# Minibinder changes against a twin-arginine translocation signal domain-containing protein

The target is a twin-arginine translocation signal domain-containing protein from Halobacteria.

Target sequence: MDRRSFLGGMSCSAGIVLSGCMDFDNSDDWETVRNCTEETAIRVESVGTALEDWLESPETFDSSRFDRAADETLETLENCESDVRHHYDDIEDETIAPEDELDQYNGKEVVAILEELFATAREGRTAATAVVEASGEPEELDAEEEETVESVTEEYDDVLEEVEPLIPDNTDS

Starting binder, the first parent sequence: MEELLAELLYRIRKIKSKEERLRALDESGRLLKREARRSPNPYESGKVLLAFRKFFRKTKRKLRR

Here is the predicted structure of the unmutated complex.
């Protein structure tokens, strides 16, 4: 981190040495990153679920609900992606220890996961929308469209598995 | 859906049998997906399904030990 002073290299940022050490993963900036990560992951799950609903129950498929999920993904990305990317340099130099996890993560790995999440959310949303609008019915999917649906589903599951440790655990309630 | 999730997680946590717990996980997942189709709010249903995905994976990891 270019912003870290040499004095704070052991356990603290230089700006708070006298008051104790605050790692990036306990800061308001990390909370912003976690919240945006969670919001984006929720949108990935929402679009993926709506795509699955289309595939399994096309006669009751709610296209307005799908369109809303797809549109809200773009809104979330516009609100969050830039904010999170502003923190990549800070994150890369840290060891991240998410709450409720025993493992620690290399900050470079966290940045790679976050970049993959944002790219997957955007690209998967676009691909899913194109297939649903072009085909109208899942029984009429051609080979290329079937490959696209399979790829979106796999990429969504993969990225959700990777980001899950970075997301607050809201199941305690 | 959040109340439904909380109730399902509470029930699954009390099951002692490994085999019965895995069946309850599968049944709960299907129930949550079915309720998500009926939900007018994709954000709320996505939030619930994401939370269940996290619980599902944590529970399966514990059972593989």
């Amino acid at each position: 981190m270019d912003r870290r002073s040499f004095l704070g290299g052991m356990s603290c940022s230089a700006g708070i040495v006298l008051s104790g050490c605050m790692d990036f993963d306990n800061s308001d900036d990390w909370e912003t990153v976690r919240n945006c990560t969670e919001e984006t992951a929720i949108r990935v799950e929402s679009v993926g679920t709506a795509l699955e609903d289309w595939l399994e129950s096309p006669e009751t498929f709610d296209s307005s609900r799908f369109d809303r999920a797809a549109d809200e993904t773009l809104e979330t990305l516009e609100n969050c992606e830039s904010d999170v990317r502003h923190h990549y340099d800070d994150i890369e130099d840290e060891t991240i220890a998410p709450e409720d996890e025993l493992d620690q993560y290399n900050g470079k790995e966290v940045v790679a996961i976050l970049e993959e999440l944002f790219a997957t959310a955007r690209e998967g949303r676009t691909a899913a929308t194109a297939v649903v609008e072009a085909s109208g019915e899942p029984e009429e999917l051609d080979a290329e469209e079937e490959e696209t649906v399979e790829s979106v589903t796999e990429e969504y599951d993969d990225v959700l598995e990777e980001v899950e440790p970075l997301i607050p655990d809201n199941t305690d309630s | 859906m959040e109340e439904l999730l909380a109730e399902l997680l509470y029930r699954i946590r009390k099951i002692k049998s490994k085999e019965e717990r895995l069946r309850a996980l599968d049944e709960s997942g299907r129930l949550l997906k079915r309720e998500a189709r009926r939900s007018p709010n994709p954000y709320e249903s996505g939030k619930v399904l994401l939370a269940f995905r996290k619980f599902f994976r944590k529970t399966k990891r514990k059972l593989r030990r």

Every structure and every outcome here comes from a structure prediction model; nothing has been measured in an assay.

## Helix 2 of the binder

What happens when the positive side chain of Lys33, on the binder's helix 2, is replaced by a negative one in the mutant K33E?

Prediction: K33E is far inferior by the score, so the parent sequence keeps Lys33. In the parent, Lys33 forms a salt bridge with the target's Glu52. With Glu33 in its place, the model no longer settles on a trustworthy placement of the binder. A likely reason is charge: two acidic side chains repel each other where an opposite pair used to attract.

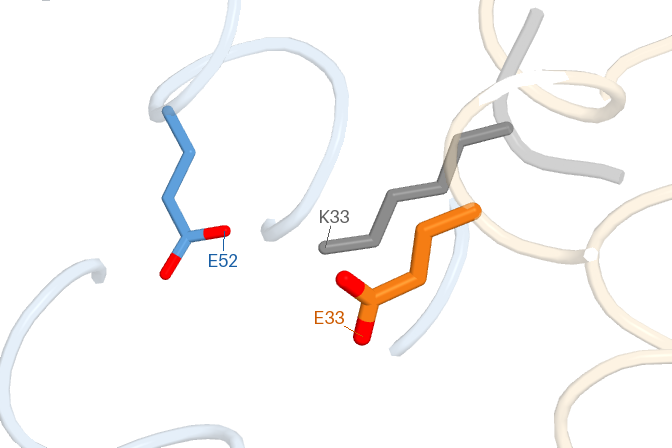
Close-up of the change K33E, with the target's Glu52 drawn, the old side chain in gray, the new one in orange and the target's residue in blue. In every panel, a dashed line is a polar contact in that particular model; the text goes by what most predictions agree on, which may be fewer bonds.

What if the same position takes a side chain with no charge at all, as in K33P?

Prediction: the calculation disfavors K33P, though less severely than it did K33E, and the parent sequence stays as it was. The salt bridge between Lys33 and the target's Glu52 disappears, and Pro33 holds no lasting contact with the target. This fits the idea that a positive charge is useful here: a neutral residue loses the attraction, while a negative one adds repulsion.

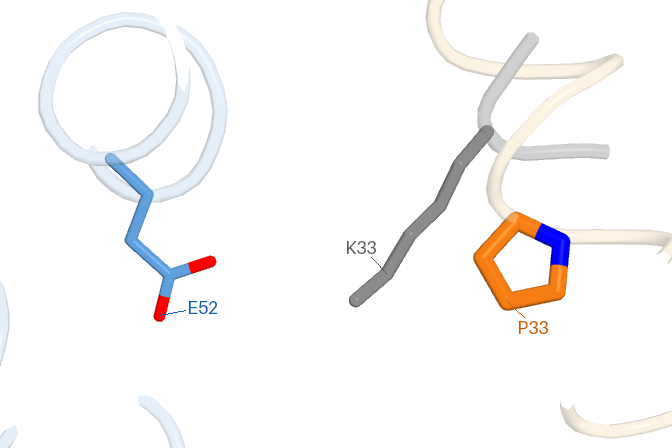
Close-up of the change K33P, with the target's Glu52 drawn.

## The first half of helix 3

Gly46 sits on the binder's helix 3 and has no side chain beyond a hydrogen atom. What does a long, flexible, greasy one do there, in G46M?

Prediction: G46M is predicted to be very harmful, and Gly46 remains in the parent sequence. Before the change, Gly46 only lightly brushes the target's Ile42, Glu45 and Ser46. After it, no reliable docked arrangement emerges. The probable problem is size, since a residue this close to the target leaves little space for a side chain.

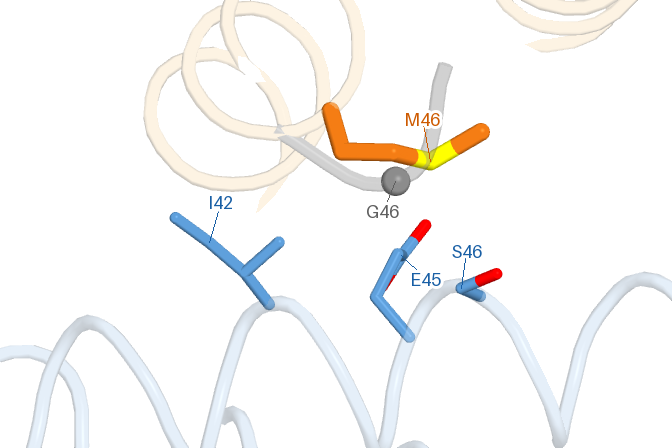
Close-up of the change G46M, with the target's Ile42, Glu45 and Ser46 drawn.

Tyr43 lies near the start of the same binder helix. What follows when its aromatic ring is exchanged for the small ring of proline, in Y43P?

Prediction: by the score, Y43P is far inferior to the parent sequence, which keeps Tyr43. That tyrosine hydrogen-bonds to the target's Glu39 and lies against Glu39, Ile42 and Arg43. With Pro43, the model loses confidence in how the two proteins fit together. Proline has neither the broad aromatic surface nor the hydroxyl group of tyrosine, which may well be why the change costs so much.

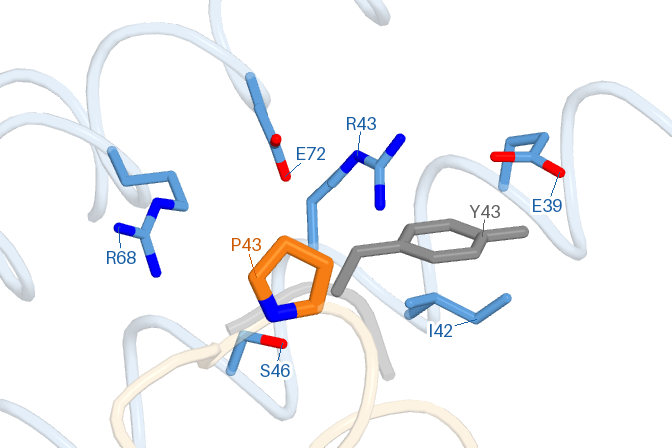
Close-up of the change Y43P, with the target's Glu39, Ile42, Arg43, Ser46, Arg68 and Glu72 among the residues drawn.

Can Leu50, further along helix 3 of the binder, give way to a larger aromatic residue in L50Y?

Prediction: L50Y is disfavored by the calculation, and the parent sequence retains Leu50. The contacts give little warning of this. Leu50 nestles against the target's Ala41, Ile42 and Ile167, and Tyr50 touches the same three residues. Elsewhere, the binder's Arg61 even gains a salt bridge with the target's Glu164. One possible reading is that tyrosine, being bulkier and more polar, suits this mostly greasy spot less well than leucine does.

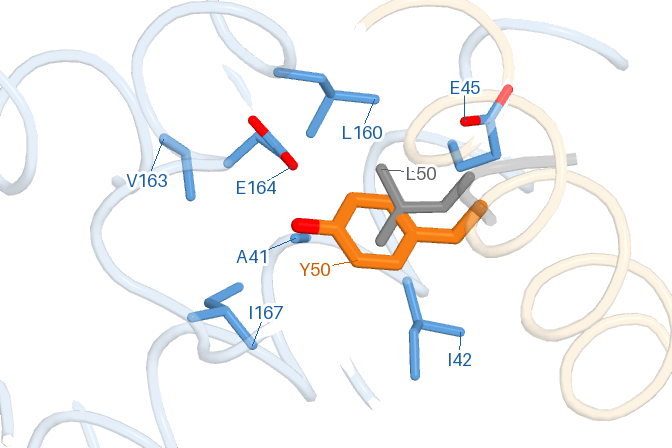
Close-up of the change L50Y, with the target's Ala41, Ile42, Glu45, Leu160, Val163, Glu164 and Ile167 drawn.

And next door, does Leu49 of the binder tolerate the same kind of exchange, in L49Y?

Prediction: the change L49Y is predicted to be strongly harmful, and Leu49 stays. In the parent sequence, the binder's Leu49 rests on Glu45 and Thr49 of the target. The mutant yields no dependable placement, so there are no new contacts to compare. Size is again a plausible cause, as tyrosine is considerably larger than leucine.

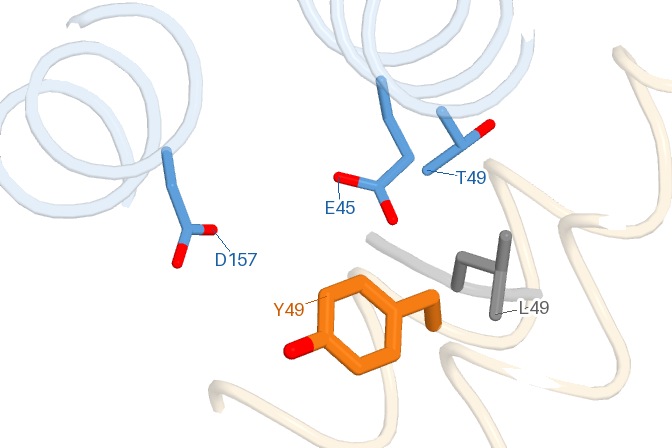
Close-up of the change L49Y, with the target's Glu45, Thr49 and Asp157 drawn.

## Helix 1 of the binder

Helix 1 has not been altered so far. What does trimming Leu9 to the slightly smaller valine do, in L9V?

Prediction: L9V is superior by the score, and the change is carried forward, so the parent sequence now has Val9. Leu9 makes only a glancing contact with the target's Thr171, near the end of the target chain, and Val9 makes no steady contact at all. The listed contacts therefore do not explain the gain. Both residues are greasy, and the model gives no further clue to why the smaller one is preferred.

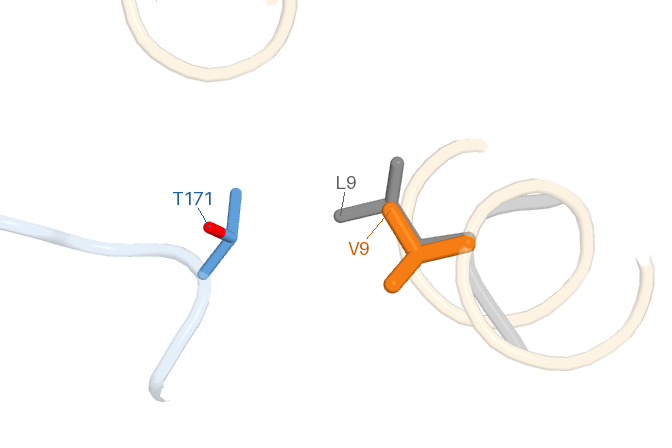
Close-up of the change L9V, with the target's Thr171 drawn.

## Helix 3 beside the target's C-terminal loop

Lys54 is on the binder's helix 3. Is arginine, which carries the same charge on a larger side chain, an equal replacement in K54R?

Prediction: K54R is inferior by the score, and Lys54 stays in the parent sequence. Lysine's side chain hydrogen-bonds to the backbone of the target's Glu164 and Ile167, forms a salt bridge with Glu164, and lies against Glu164 and Asp169. Arginine keeps the salt bridge and both hydrogen bonds and adds one to the backbone of Pro168, but it trades the packing on Asp169 for packing on Ile167. The contact list looks no poorer, so it does not account for the result. It does show that more hydrogen bonds need not mean a better predicted design.

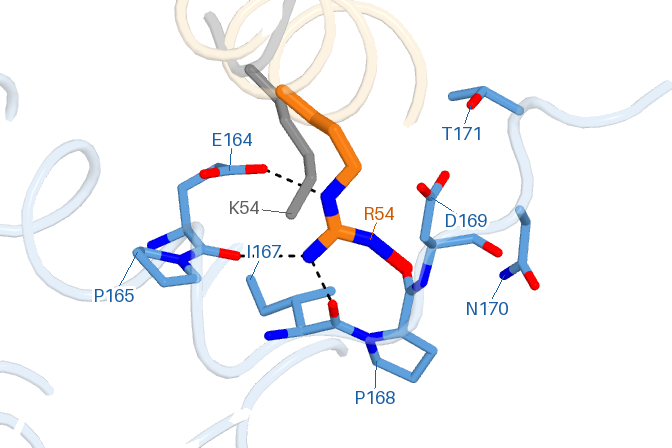
Close-up of the change K54R, with the target's Glu164, Pro165, Ile167, Pro168, Asp169, Asn170 and Thr171 drawn.

How does the model respond when Ala51, also on helix 3 of the binder, gains a single hydroxyl group in A51S?

Prediction: A51S is predicted to be harmless, ranking about level with the parent sequence, which keeps Ala51. Alanine grazes the target's Asn170 and Thr171, while serine grazes only Thr171. Both side chains are small and both contacts are slight, so a neutral outcome is unsurprising.

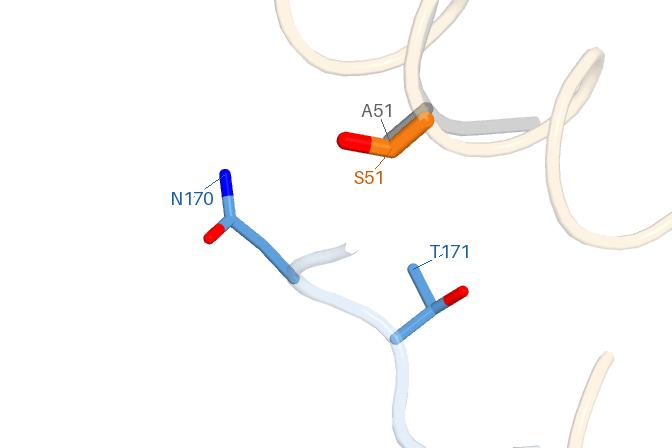
Close-up of the change A51S, with the target's Asn170 and Thr171 drawn.

## The middle of helix 3

L50Y was first made when the binder still had Leu9. How does the same change fare now that the parent sequence has Val9?

Prediction: the calculation strongly disfavors L50Y, a heavier loss than the first time, and Leu50 is kept. Tyr50 still lies against the target's Ala41 and Ile42 but no longer reaches Ile167. At a distance, the backbone hydrogen bond from the binder's Ala36 to the target's Arg65 is also lost. The same inference holds in both backgrounds: a larger, more polar side chain seems a poorer match than leucine for this greasy contact.

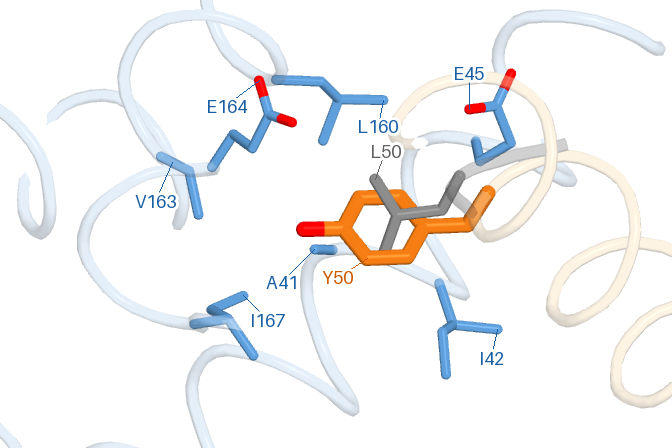
Close-up of the change L50Y, with the target's Ala41, Ile42, Glu45, Leu160, Val163, Glu164 and Ile167 drawn.

Back at Gly46 of the binder, does a shorter, negatively charged side chain behave differently from methionine, in G46D?

Prediction: G46D is far inferior by the score, and the parent sequence holds on to Gly46. As before, glycine barely meets the target's Ile42, Glu45 and Ser46, and the mutant gives no docked arrangement worth trusting. Aspartate is smaller than methionine and quite different in character, yet the result is just as poor, which is consistent with crowding by any side chain.

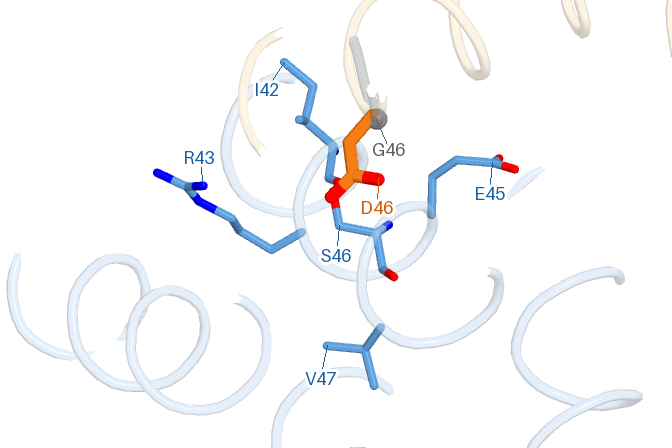
Close-up of the change G46D, with the variant laid onto the earlier design's pose and the target's Ile42, Arg43, Glu45, Ser46 and Val47 drawn.

Would a positive charge at that position do any better, given the acidic Glu45 on the target, in G46K?

Prediction: G46K is predicted to be highly harmful, and glycine stays once more. The model again fails to commit to a binding arrangement. Greasy, negative and positive side chains have now all fared badly at position 46, so size explains the pattern better than charge does.

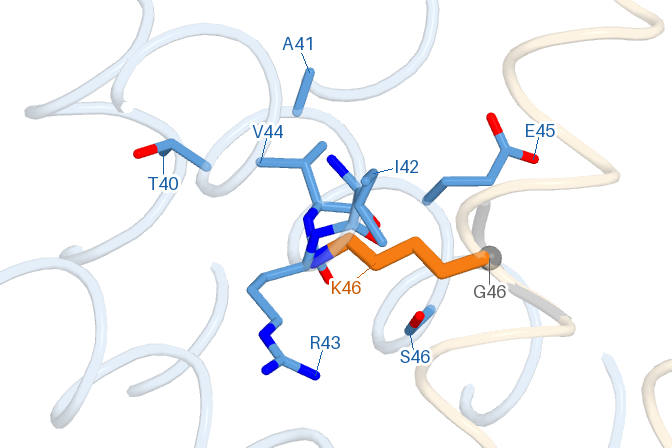
Close-up of the change G46K, with the variant laid onto the earlier design's pose and the target's Thr40, Ala41, Ile42, Arg43, Val44, Glu45 and Ser46 drawn.

Arg53 is further along the binder's helix 3. What if its charge is reversed, in R53D?

Prediction: R53D is strongly disfavored by the calculation, and Arg53 remains in the parent sequence. Arginine forms salt bridges with two acidic target residues, Glu45 and Asp157, and lies against Leu160. After the change, no convincing complex is predicted. Placing a negative side chain beside two others probably turns attraction into repulsion.

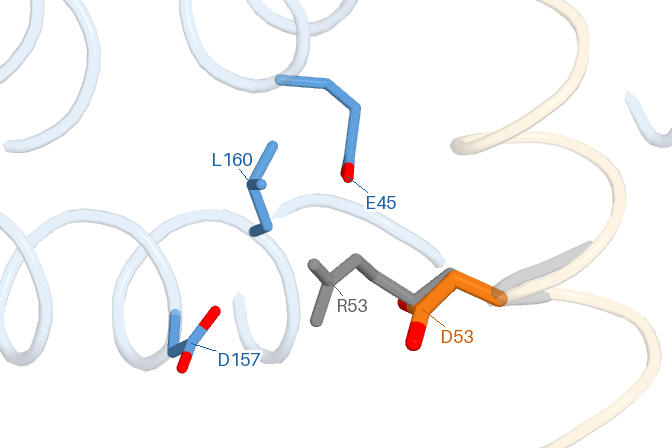
Close-up of the change R53D, with the variant laid onto the earlier design's pose and the target's Glu45, Asp157 and Leu160 drawn.

## The start of helix 3

Pro42 opens the binder's helix 3. Can a polar, uncharged residue stand in for it, in P42N?

Prediction: P42N comes out about even with the parent sequence, a harmless change by the model's account, and Pro42 is kept. The backbone hydrogen bond from position 42 to the target's Ser46 survives. Proline's packing on the target's Arg65, Arg68 and Ala69 is lost, while asparagine's side chain gains a hydrogen bond to the backbone of Arg65. The new polar contact may roughly offset the lost packing.

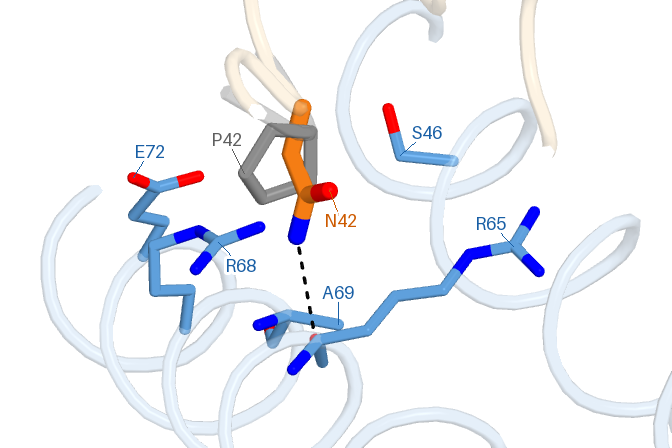
Close-up of the change P42N, with the target's Ser46, Arg65, Arg68, Ala69 and Glu72 drawn.

## Helix 3 against the target's acidic helix

Arg57 sits in the later part of the binder's helix 3. What happens when its charge is removed but its polar character is kept, in R57Q?

Prediction: R57Q is favored by the calculation and carried forward, so the parent sequence now has both Val9 and Gln57. Arg57 forms a salt bridge with the target's Glu164 and lies against it. Gln57 replaces this with a hydrogen bond to Glu164, another from its side chain to the backbone of Glu161, and packing on both glutamates. A neutral amide can evidently engage this acidic patch in the model, and the broader set of contacts may be what helps.

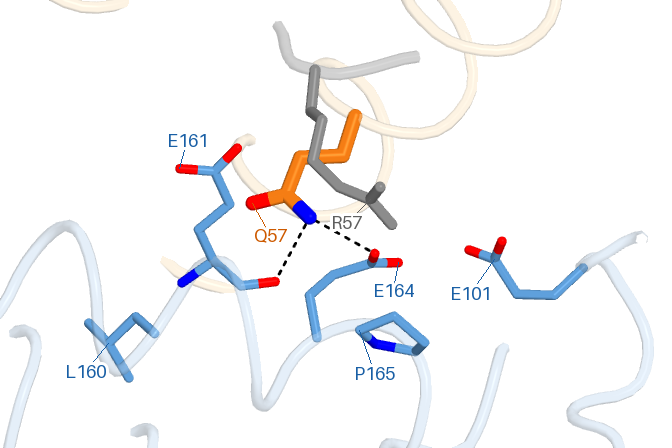
Close-up of the change R57Q, with the target's Glu101, Leu160, Glu161, Glu164 and Pro165 drawn.

Does Arg53 of the binder also tolerate a neutral polar side chain, in R53N?

Prediction: R53N is far inferior by the score, and Arg53 stays. In the current parent sequence, Arg53 makes salt bridges with the target's Glu45 and Asp157, hydrogen-bonds to the backbone of Asp157 and packs against Leu160. With asparagine, the model cannot place the binder with any confidence. Since a neutral residue fails here as badly as a negative one, the positive charge itself appears to matter.

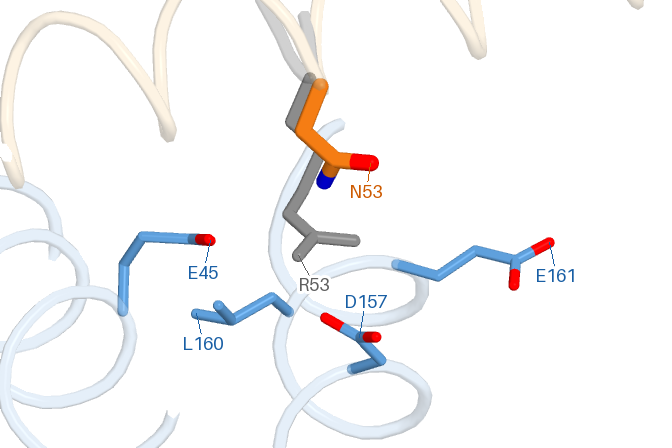
Close-up of the change R53N, with the target's Glu45, Asp157, Leu160 and Glu161 drawn.

## Lys47 and Arg37 of the binder

Lys47 is on helix 3 of the binder. What does an uncharged, greasy side chain do in its place, in K47M?

Prediction: K47M is predicted to be harmless, with no clear difference from the parent sequence, which keeps Lys47. Both lysine and methionine lie against the target's Ile42. Lysine makes no salt bridge here, so losing its charge would be expected to cost little.

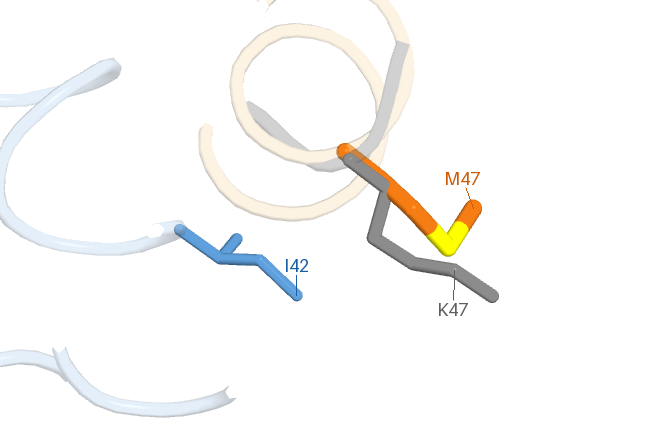
Close-up of the change K47M, with the target's Ile42 drawn.

On helix 2 of the binder, can Arg37 be exchanged for the other common positive residue, in R37K?

Prediction: R37K is neither superior nor inferior by the score, and the parent sequence keeps Arg37. Arginine packs on the target's Asp53 and forms salt bridges with Asp53 and Glu56. Lysine keeps the packing and the bridge to Glu56 but drops the one to Asp53. Retaining a positive charge is probably enough to hold the ranking steady.

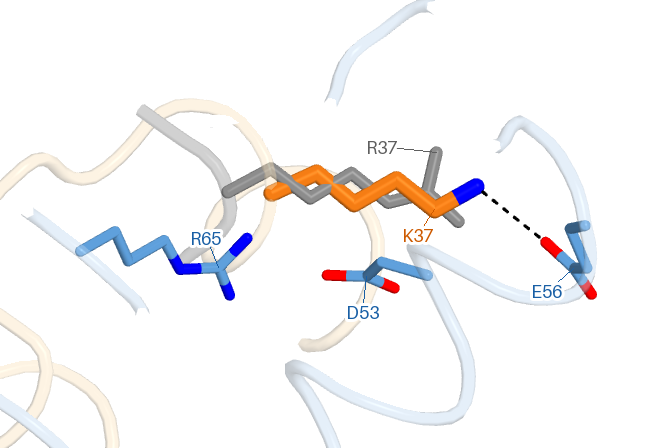
Close-up of the change R37K, with the target's Asp53, Glu56 and Arg65 drawn.

## The resulting complex

The best design overall is the last parent sequence, which differs from the starting binder by L9V and R57Q. It ranks far better than the start, and the model is confident in its predicted interface.

Final binder sequence: MEELLAELVYRIRKIKSKEERLRALDESGRLLKREARRSPNPYESGKVLLAFRKFFQKTKRKLRR

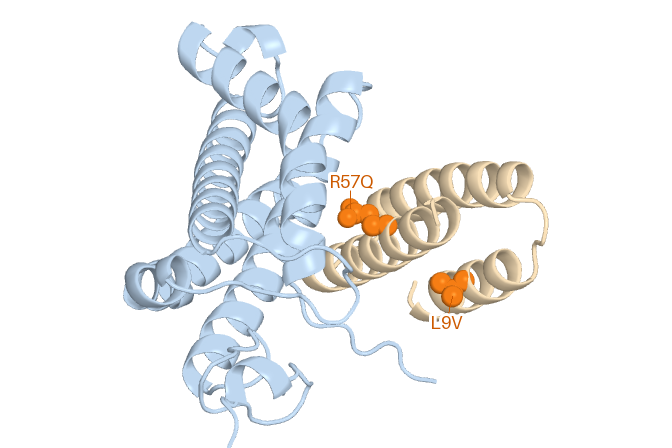
The whole final complex, with the target in pale blue, the binder in pale orange and the side chains that differ from the start shown as orange spheres.

## What this target wants from a binder

The predictions favor a binder whose helix 3 does most of the work, lying along the target's acidic and greasy helices, with helix 2 adding positive charge at the side.

Positive charge matters most at Arg53, which faces the target's Glu45 and Asp157; neither a negative nor a neutral replacement is tolerated there. Lys33, opposite Glu52, follows the same logic, with the reversed charge faring worse than the neutral residue. At position 37, arginine and lysine rank alike, so either positive residue seems acceptable beside Asp53 and Glu56.

Positive charge is not a rule for every acidic neighbor, however. At position 57, neutral glutamine is preferred to arginine against Glu161 and Glu164. At position 54, lysine is preferred to arginine even though the charge is the same, and the contacts do not say why.

The greasy contacts call for side chains of the right size. Leucine is favored over tyrosine at position 50, against Ala41, Ile42 and Ile167, and at position 49, against Glu45 and Thr49. Tyr43 should keep its aromatic ring and its hydrogen bond to Glu39, although proline is the only alternative tried. Position 46 should stay glycine, as methionine, aspartate and lysine all do great harm.

Some positions leave room for choice. Serine at 51, asparagine at 42 and methionine at 47 each rank about the same as the residue they replace. Valine at position 9 is favored although it makes no steady contact with the target, a reminder that a contact list does not capture everything the model weighs.

What the predictions advise against, then, is negative charge facing Glu52, Glu45 or Asp157, any side chain at position 46, and tyrosine in place of the leucines at 49 and 50. Whether the design really binds remains to be tested.